Reading an antibody interface with an Hpt domain, edit by edit

The starting design is an antibody Fv modelled against the largely helical surface of an Hpt domain-containing protein from Alphaproteobacteria. Every structure and outcome here is a computational prediction, and none comes from an assay.

Target sequence: METKAKLRITIDKDLEDIVPGYLENREKDVILLPQAIRENNFDSLKMIGHRMKGSGAGYGFQQISDIGNSIEQAAAIQDLATIRDCLDQLIDYLGKIEVVYE

Starting design: VH: EVQLQESGPSLVKPSQTLSLTCSVTGDSFNELYMSWIRKFPGNKLEYMGYIFKSGLASYHPSLKSRISITRDTSKNQYYLQLNSVTTEDTATYYCASGGLDVWGAGTTVTVSS VL: DIVLTQSPATLSVTPGDSVSLSCRASQSINENLHWYQQKSHESPRLLIKYADELLSGIPSRFSGSGSGTDFTLSINSVETEDFGMYFCQQDLTELLTFGGGTKLEIK

Predicted structure:
């Protein structure tokens, strides 16, 4: 039986006013990615991947940057199967993280 | 392990509001979103909508004018409100994890005069 | 809406029989098709995701196949605990839909 273990992310307290909005925008990406996949909109997929890649690590979410990089690379070669896998990884990651501010 | 349990009235009168609660117990609920599904008499299943961790919700278009899904993180609870019910809203109501792999036990609601 | 049509509506079998349940989508849904079992007085249980990926803990007598519009759930050598309802569900679109179900019952 698989369990979904919580993943604690410790973030500088100075960022506590910003991080919730950042994560909410990643939830909106979870809405946008299936739409872009369905439409074969590789330009949108590249753009979403690029902004995730460029932003995640700066807030302490390295895996968001890694997933974003994978989306961008897969969109460049029109590999929808890989993009769907990345979407599943993003959903799993956002669900299991618990942000703690110090 | 995570356990989900629906609660609320079993009988609601037409034109009133149906209010249900989904309580999460056991292990932490580590899902990005929680869904509500209902099963009509005759075994038809309908996906009603979902709510993200942030409180952002999305609804089935046919219900959008009368449905509300909310949550209270301090209580580990999620809520379904369905306004202006009719006998066609008689169903068993379920909450479920985002991947629909963990379901609550379901609560049967009858809408009748 | 994407309509999922399951057939047959009822399938009567003897334990030990092998069976196939059909789910047909009104348009291509790629591999975004999942199978659930619901026994009497129980909640639905996810058996197979993405057409052919068997969930951990589900007996190996269950299998799935198909892509696009035509999908099949197969049960090799039905056991008495397998009787109940089976539903397919698609999530290609944000408007998730379920099939009407197939009732697997003892002959």
């Amino acid at each position: 039986m698989e369990t979904k273990a919580k993943l604690r992310i410790t973030i500088d307290k100075d960022l506590e006013d910003i991080v919730p909005g950042y994560l909410e925008n990643r939830e909106k990406d979870v809405i946008l990615l299936p739409q872009a996949i369905r439409e074969n909109n590789f330009d949108s997929l590249k753009m979403i991947g690029h902004r995730m890649k460029g932003s995640g690590a700066g807030y302490g979410f390295q895996q968001i940057s890694d997933i974003g990089n994978s989306i961008e690379q897969a969109a460049a070669i029109q590999d929808l199967a890989t993009i769907r896998d990345c979407l599943d990884q993003l959903i799993d990651y956002l669900g299991k993280i618990e942000v703690v501010y110090e | 392990e995570v356990q989900l349990q629906e609660s609320g009235p079993s009988l609601v009168k037409p034109s009133q509001t149906l209010s249900l609660t989904c309580s999460v117990t056991g292990d932490s609920f580590n899902e990005l979103y929680m869904s509500w599904i209902r099963k009509f008499p005759g075994n038809k299943l309908e996906y009603m909508g979902y709510i993200f961790k942030s409180g952002l919700a999305s609804y089935h278009p046919s219900l959008k004018s009368r449905i509300s899904i909310t949550r209270d993180t301090s209580k580990n609870q999620y809520y379904l409100q369905l306004n202006s019910v009719t006998t066609e809203d008689t169903a068993t109501y379920y909450c479920a994890s985002g991947g629909l792999d963990v379901w609550g036990a379901g609560t049967t609601v009858t809408v009748s005069s | 809406d994407i309509v999922l049509t399951q057939s047959p509506a009822t399938l009567s079998v003897t334990p030990g029989d092998s069976v196939s349940l059909s789910c047909r989508a009104s348009q291509s849904i790629n591999e975004n098709l999942h199978w659930y079992q619901q026994k009497s007085h129980e909640s639905p249980r996810l058996l197979i995701k993405y057409a052919d990926e068997l969930l951990s803990g589900i007996p190996s007598r269950f299998s799935g196949s198909g892509s696009g519009t035509d999908f099949t759930l197969s049960i090799n050598s039905v056991e008495t605990e397998d009787f109940g309802m089976y539903f397919c569900q698609q999530d290609l679109t944000e408007l998730l839909t379920f099939g009407g179900g197939t009732k697997l019952e003892i002959k």

Numbering runs sequentially along each chain. Antibody residues are marked heavy or light, and all others belong to the target.

Heavy Asn30 and heavy Glu31 meet the target's loop near Lys4, while heavy Leu32 and heavy Phe52 rest on its helices. Heavy Lys53 hydrogen-bonds to target backbone, and heavy Ser54 to Glu27. Light Tyr50 reaches Asp88, and light Leu92 and light Thr93 sit by Arg38. Each variant is compared with its parent, the best design so far.

What does light Tyr50→Glu do in CDR-L2? Prediction: the modelled interaction gets much weaker. The tyrosine hydrogen-bonds to Asp88, whereas the glutamate variant has no reliable placement. Putting a negative charge beside an aspartate probably causes repulsion.

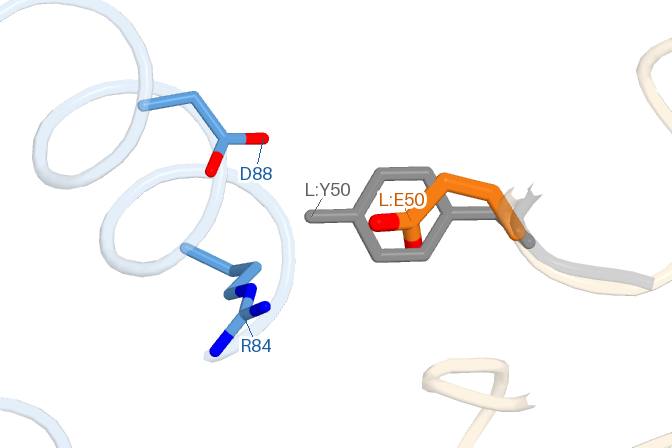
Light Tyr50→Glu near Arg84 and Asp88, with the old side chain gray, the new one orange and target residues blue. These views use one predicted model apiece and draw its polar contacts as dashes; some don't hold up in repeat predictions, and the text doesn't count them.

How does heavy Leu32→Ile fare in CDR-H1? Prediction: it is expected to hurt badly. Leucine lies against Glu27, Val30, Ile91 and Leu94, but with isoleucine the model cannot settle on a complex. Both are hydrophobic and equal in size, so branching nearer the backbone may spoil the fit.

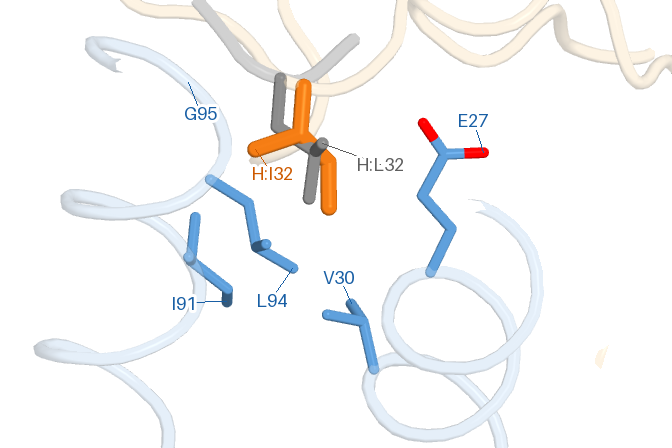
Heavy Leu32→Ile with Glu27, Val30, Ile91 and Leu94.

What about heavy Asn30→Asp together with heavy Lys53→Thr? Prediction: this variant is far less likely to bind, by the model. In the parent, the asparagine hydrogen-bonds to the Lys4 backbone and touches Lys6 and Lys96, while the CDR-H2 lysine bonds to the backbone of Leu94 and Ile97. No dependable arrangement replaces these. Aspartate lacks asparagine's hydrogen-bond donor and threonine lacks lysine's reach, but either edit could be responsible.

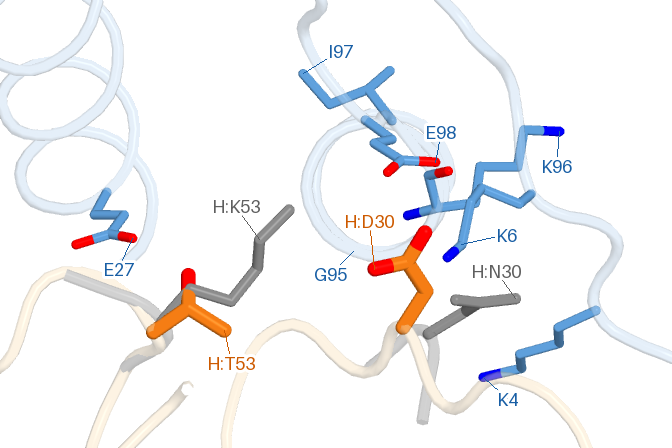
Heavy Asn30→Asp and heavy Lys53→Thr, overlaid on the parent's pose near Lys4, Lys6, Lys96 and Ile97.

What follows from heavy Leu32→Tyr? Prediction: the edit is predicted to destabilize the complex severely. Leucine's packing around Val30, Ile91 and Leu94 gives way to an uncertain pose. A rigid ring with a polar tip may be too bulky for this patch.

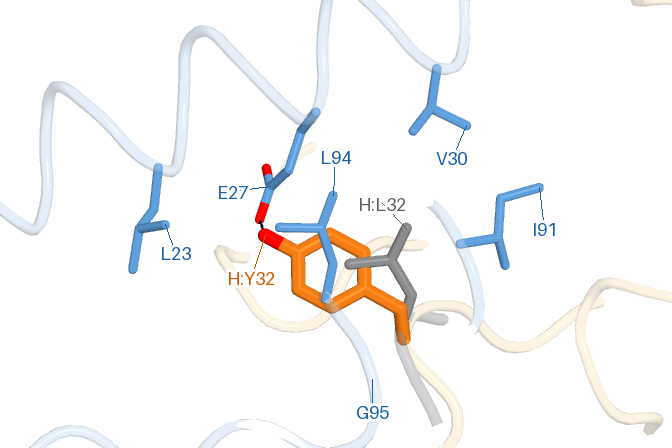
Heavy Leu32→Tyr with Val30, Ile91 and Leu94.

How does light Asn32→Phe play out in CDR-L1? Prediction: the modelled interaction gets stronger. Asparagine only grazes Arg84, whereas phenylalanine packs against both Arg84 and Ile37. The ring plausibly covers nonpolar surface that the small amide leaves exposed. This variant becomes the parent.

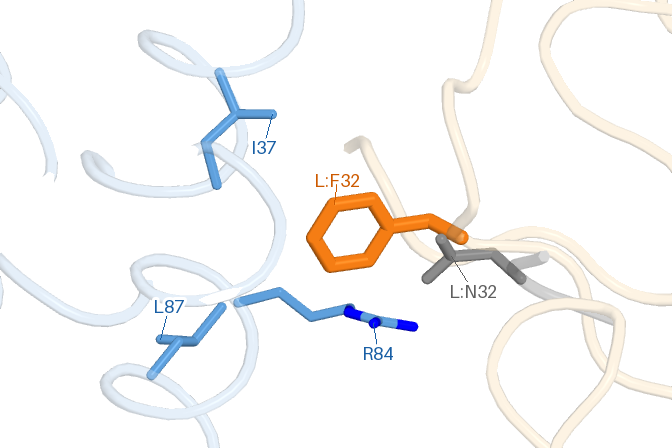
Light Asn32→Phe with Ile37, Arg84 and Leu87.

What happens with heavy Leu56→Ile and light Glu31→Asp combined? Prediction: the variant is expected to be a stronger binder. In CDR-H2, heavy position 56 trades contact with Lys28 for contact with Glu24. In CDR-L1, the glutamate hardly meets Arg84, but the shorter aspartate forms a salt bridge with it. That pairing is an appealing explanation, though the edits' contributions cannot be separated. Both carry forward.

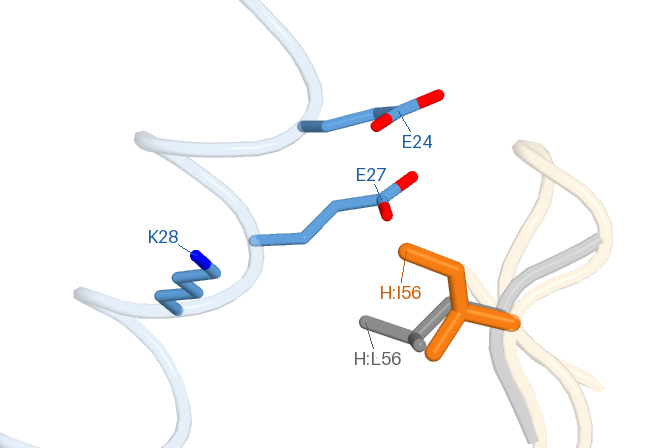
Heavy Leu56→Ile with Glu24, Glu27 and Lys28.

Where does light Leu92→Lys, in CDR-L3, lead? Prediction: it is expected to hurt. Like leucine, lysine lies against Arg38, and its backbone adds a hydrogen bond there. Neighbours also gain contacts with Arg38, but light Thr93 loses its own and light Tyr50 lets go of Asp88. These losses, or a positive charge beside arginine, may outweigh the gains.

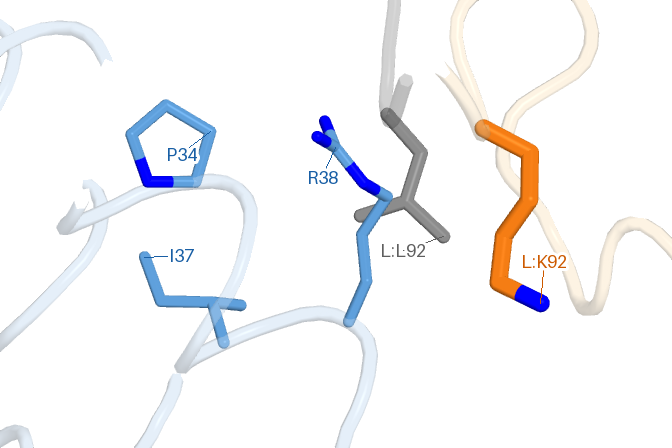
Light Leu92→Lys with Pro34, Ile37 and Arg38.

And next door, light Asp91→Ser? Prediction: this is predicted to stabilize the complex. Aspartate has no consistent target contact, and serine merely brushes Pro34, while framework residue light Ile2 gains packing on Arg38. Direct contacts explain little; shedding an unpartnered charge may help the loop settle. The serine joins the parent.

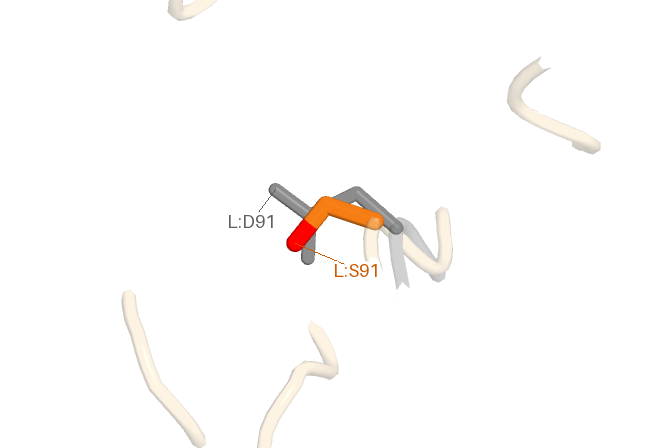
Light Asp91→Ser, with no target residue close enough to draw.

How does heavy Leu32→Tyr behave in this updated parent? Prediction: binding is again far less likely, by the model. Leucine still nestles against Val30, Ile91 and Leu94, and tyrosine again yields no trustworthy pose. The apparent shape requirement survives the edits made elsewhere.

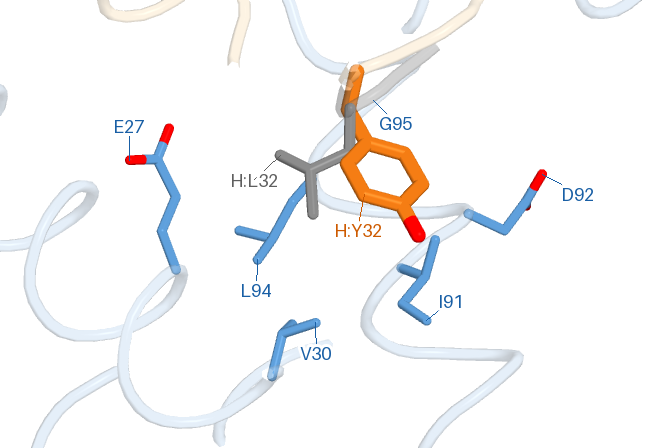
Heavy Leu32→Tyr, overlaid on the parent's pose near Val30, Ile91 and Leu94.

What does adding a hydroxyl through light Phe32→Tyr do? Prediction: the modelled interaction gets much weaker. The ring keeps Arg84 but exchanges Ile37 for Arg38. Despite some new contacts elsewhere, light Ile2 loses Arg38, and the hydrogen bonds from light Gln27 to Arg38 and light Tyr50 to Asp88 disappear. The polar tip probably suits the Ile37 surface poorly and shifts the light chain.

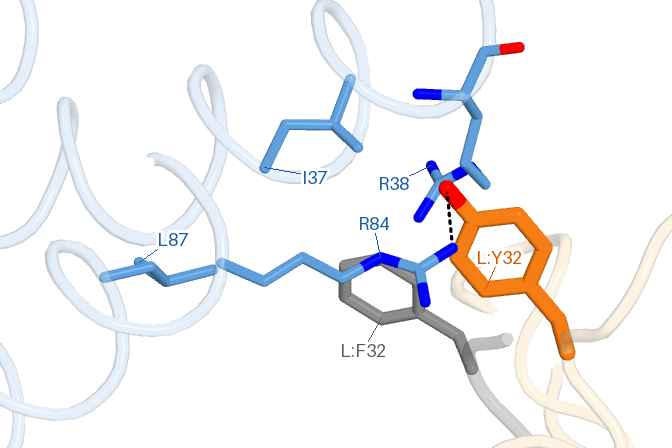
Light Phe32→Tyr with Ile37, Arg38, Arg84 and Leu87.

What of light Leu92→Lys, now alongside light Ser91? Prediction: the variant is expected to be a much weaker binder. In this parent, leucine spans Pro34, Ile37 and Arg38. Lysine keeps only Arg38, adding a backbone hydrogen bond, while light Ile2 and light Gln27 lose that arginine. With leucine better seated, there may be more to lose.

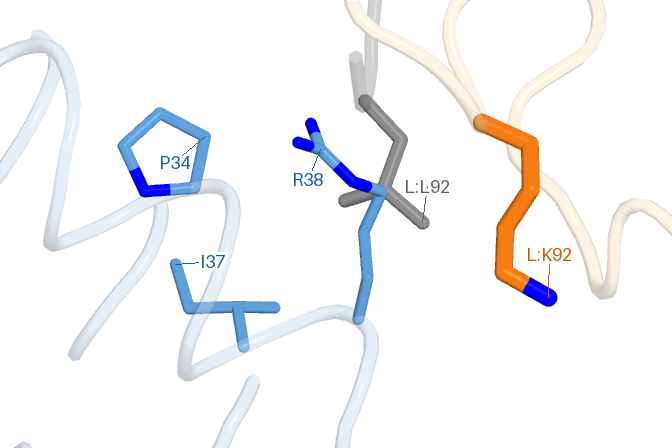
Light Leu92→Lys with Pro34, Ile37 and Arg38.

How does the charge reversal light Asp31→Lys turn out? Prediction: it is predicted to destabilize the complex. Aspartate's salt bridge to Arg84 goes, and lysine finds no lasting partner. Light Glu53 also loses its salt bridge to Arg84, consistent with this arginine preferring acidic neighbours.

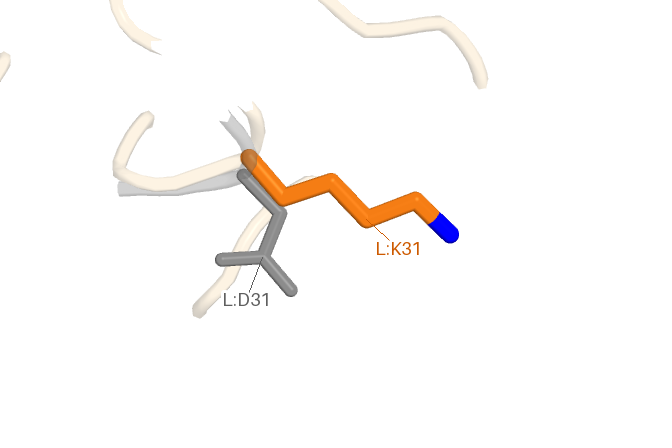
Light Asp31→Lys, with the parent overlaid on the new pose and no target residue close enough to draw.

What comes of heavy Phe52→His in CDR-H2? Prediction: the edit is expected to hurt greatly. Phenylalanine rests on Glu27 and Ile31; with histidine, the binder's position becomes uncertain. A smaller, more polar ring likely covers Ile31 less well.

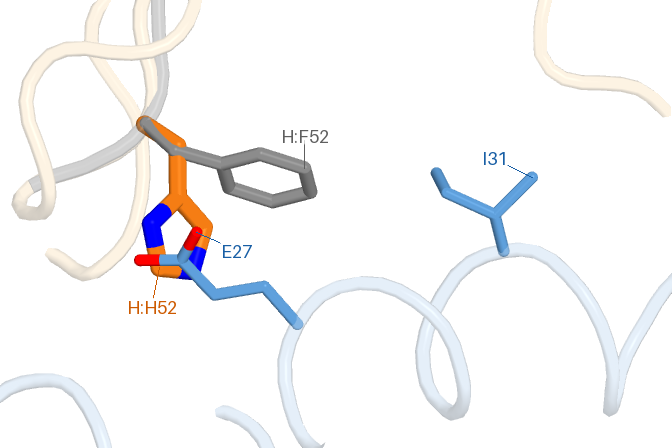
Heavy Phe52→His, overlaid on the parent's pose near Glu27 and Ile31.

What if the side chain is removed by light Tyr50→Gly? Prediction: a much weaker binder is expected. Tyrosine packs against Arg84 and Asp88 and hydrogen-bonds to the latter, while glycine holds neither. The salt bridge from light Glu53 to Arg84 also breaks. Since glycine adds no charge, the tyrosine itself appears valuable, beyond any repulsion glutamate causes here.

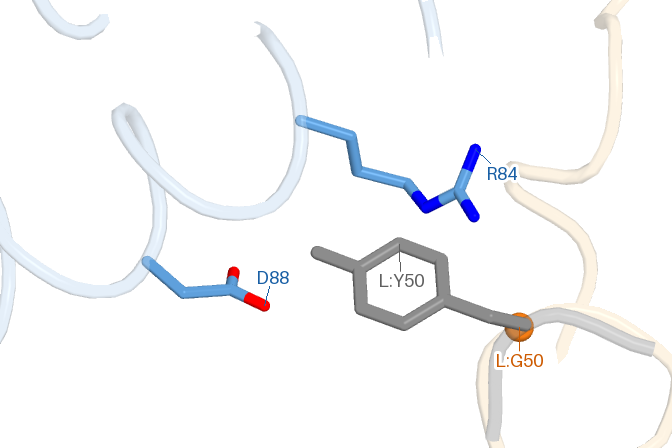
Light Tyr50→Gly with Arg84 and Asp88.

How does heavy Phe52→Val compare? Prediction: it is predicted to destabilize the complex sharply. The ring's contacts with Glu27 and Ile31 give way to no well-defined complex. Taken with histidine, this suggests the site needs both size and nonpolar character.

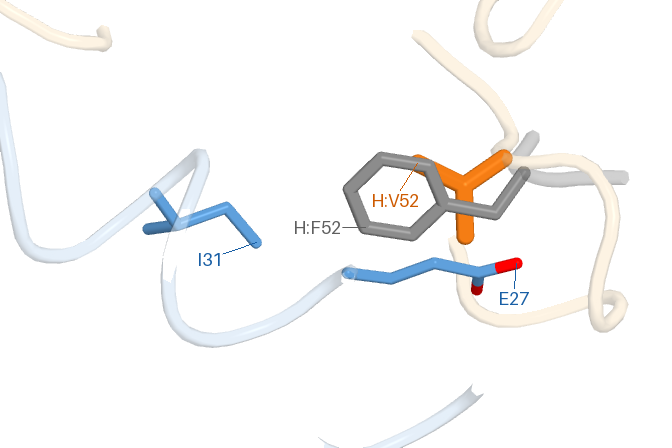
Heavy Phe52→Val, overlaid on the parent's pose near Glu27 and Ile31.

What is the effect of light Leu92→Tyr? Prediction: the modelled interaction gets weaker. Tyrosine keeps Arg38 but gives up leucine's contacts with Pro34 and Ile37, and light Ile2 and light Gln27 lose Arg38. The larger ring seems unable to occupy leucine's niche.

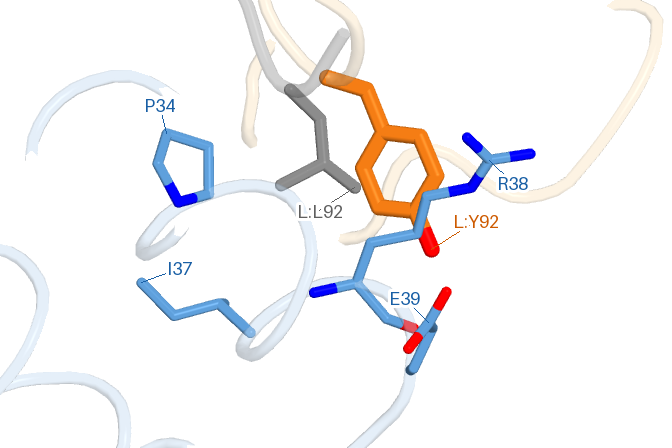
Light Leu92→Tyr with Pro34, Ile37 and Arg38.

And light Leu92→Glu? Prediction: the variant is much less likely to bind, by the model. Glutamate touches Arg38 and bonds to it through the backbone, but forms no salt bridge and leaves Pro34 and Ile37. Light Ile2 and light Gln27 lose Arg38, and light Glu53 loses Arg84. With both charges disfavoured, hydrophobic fit seems to matter most here.

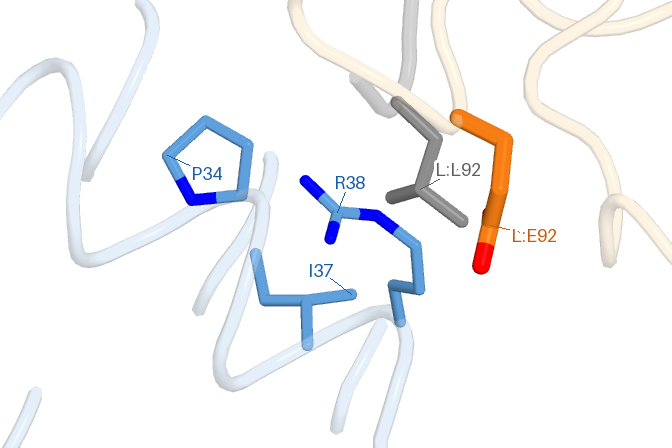
Light Leu92→Glu with Pro34, Ile37 and Arg38.

The best design overall carries heavy Leu56→Ile, light Glu31→Asp, light Asn32→Phe and light Asp91→Ser. It is expected to be a much stronger binder than the start, and its interface is modelled with confidence.

Final design: VH: EVQLQESGPSLVKPSQTLSLTCSVTGDSFNELYMSWIRKFPGNKLEYMGYIFKSGIASYHPSLKSRISITRDTSKNQYYLQLNSVTTEDTATYYCASGGLDVWGAGTTVTVSS VL: DIVLTQSPATLSVTPGDSVSLSCRASQSINDFLHWYQQKSHESPRLLIKYADELLSGIPSRFSGSGSGTDFTLSINSVETEDFGMYFCQQSLTELLTFGGGTKLEIK

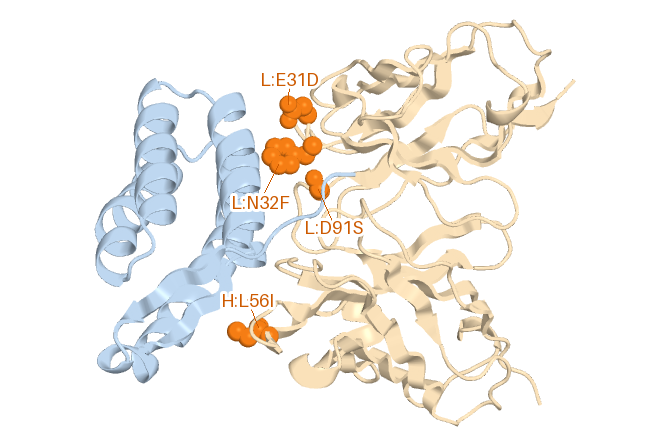
The final complex, with the target pale blue, the binder pale orange and side chains that differ from the start as orange spheres.

So what does this target want? The predictions favor closely fitted nonpolar side chains on its helices: heavy Leu32 against Val30, Ile91 and Leu94, heavy Phe52 against Ile31, light Phe32 against Ile37, and light Leu92 across Pro34, Ile37 and Arg38.

Around them, they favor light Tyr50 bonding to Asp88, the acidic light Asp31 and light Glu53 pairing with Arg84, and a small, neutral serine at light 91. Heavy Asn30 and heavy Lys53, which bond to target backbone, are best kept, though they are edited only together; heavy Ile56 likewise has only shared credit.

The predictions disfavor charge or a bulky ring at light 92, a positive charge at light 31, an added hydroxyl at light 32, and smaller side chains at heavy 52 or light 50. At heavy 32, even leucine's isomer is predicted to weaken binding greatly, so chemical similarity is a poor substitute for shape.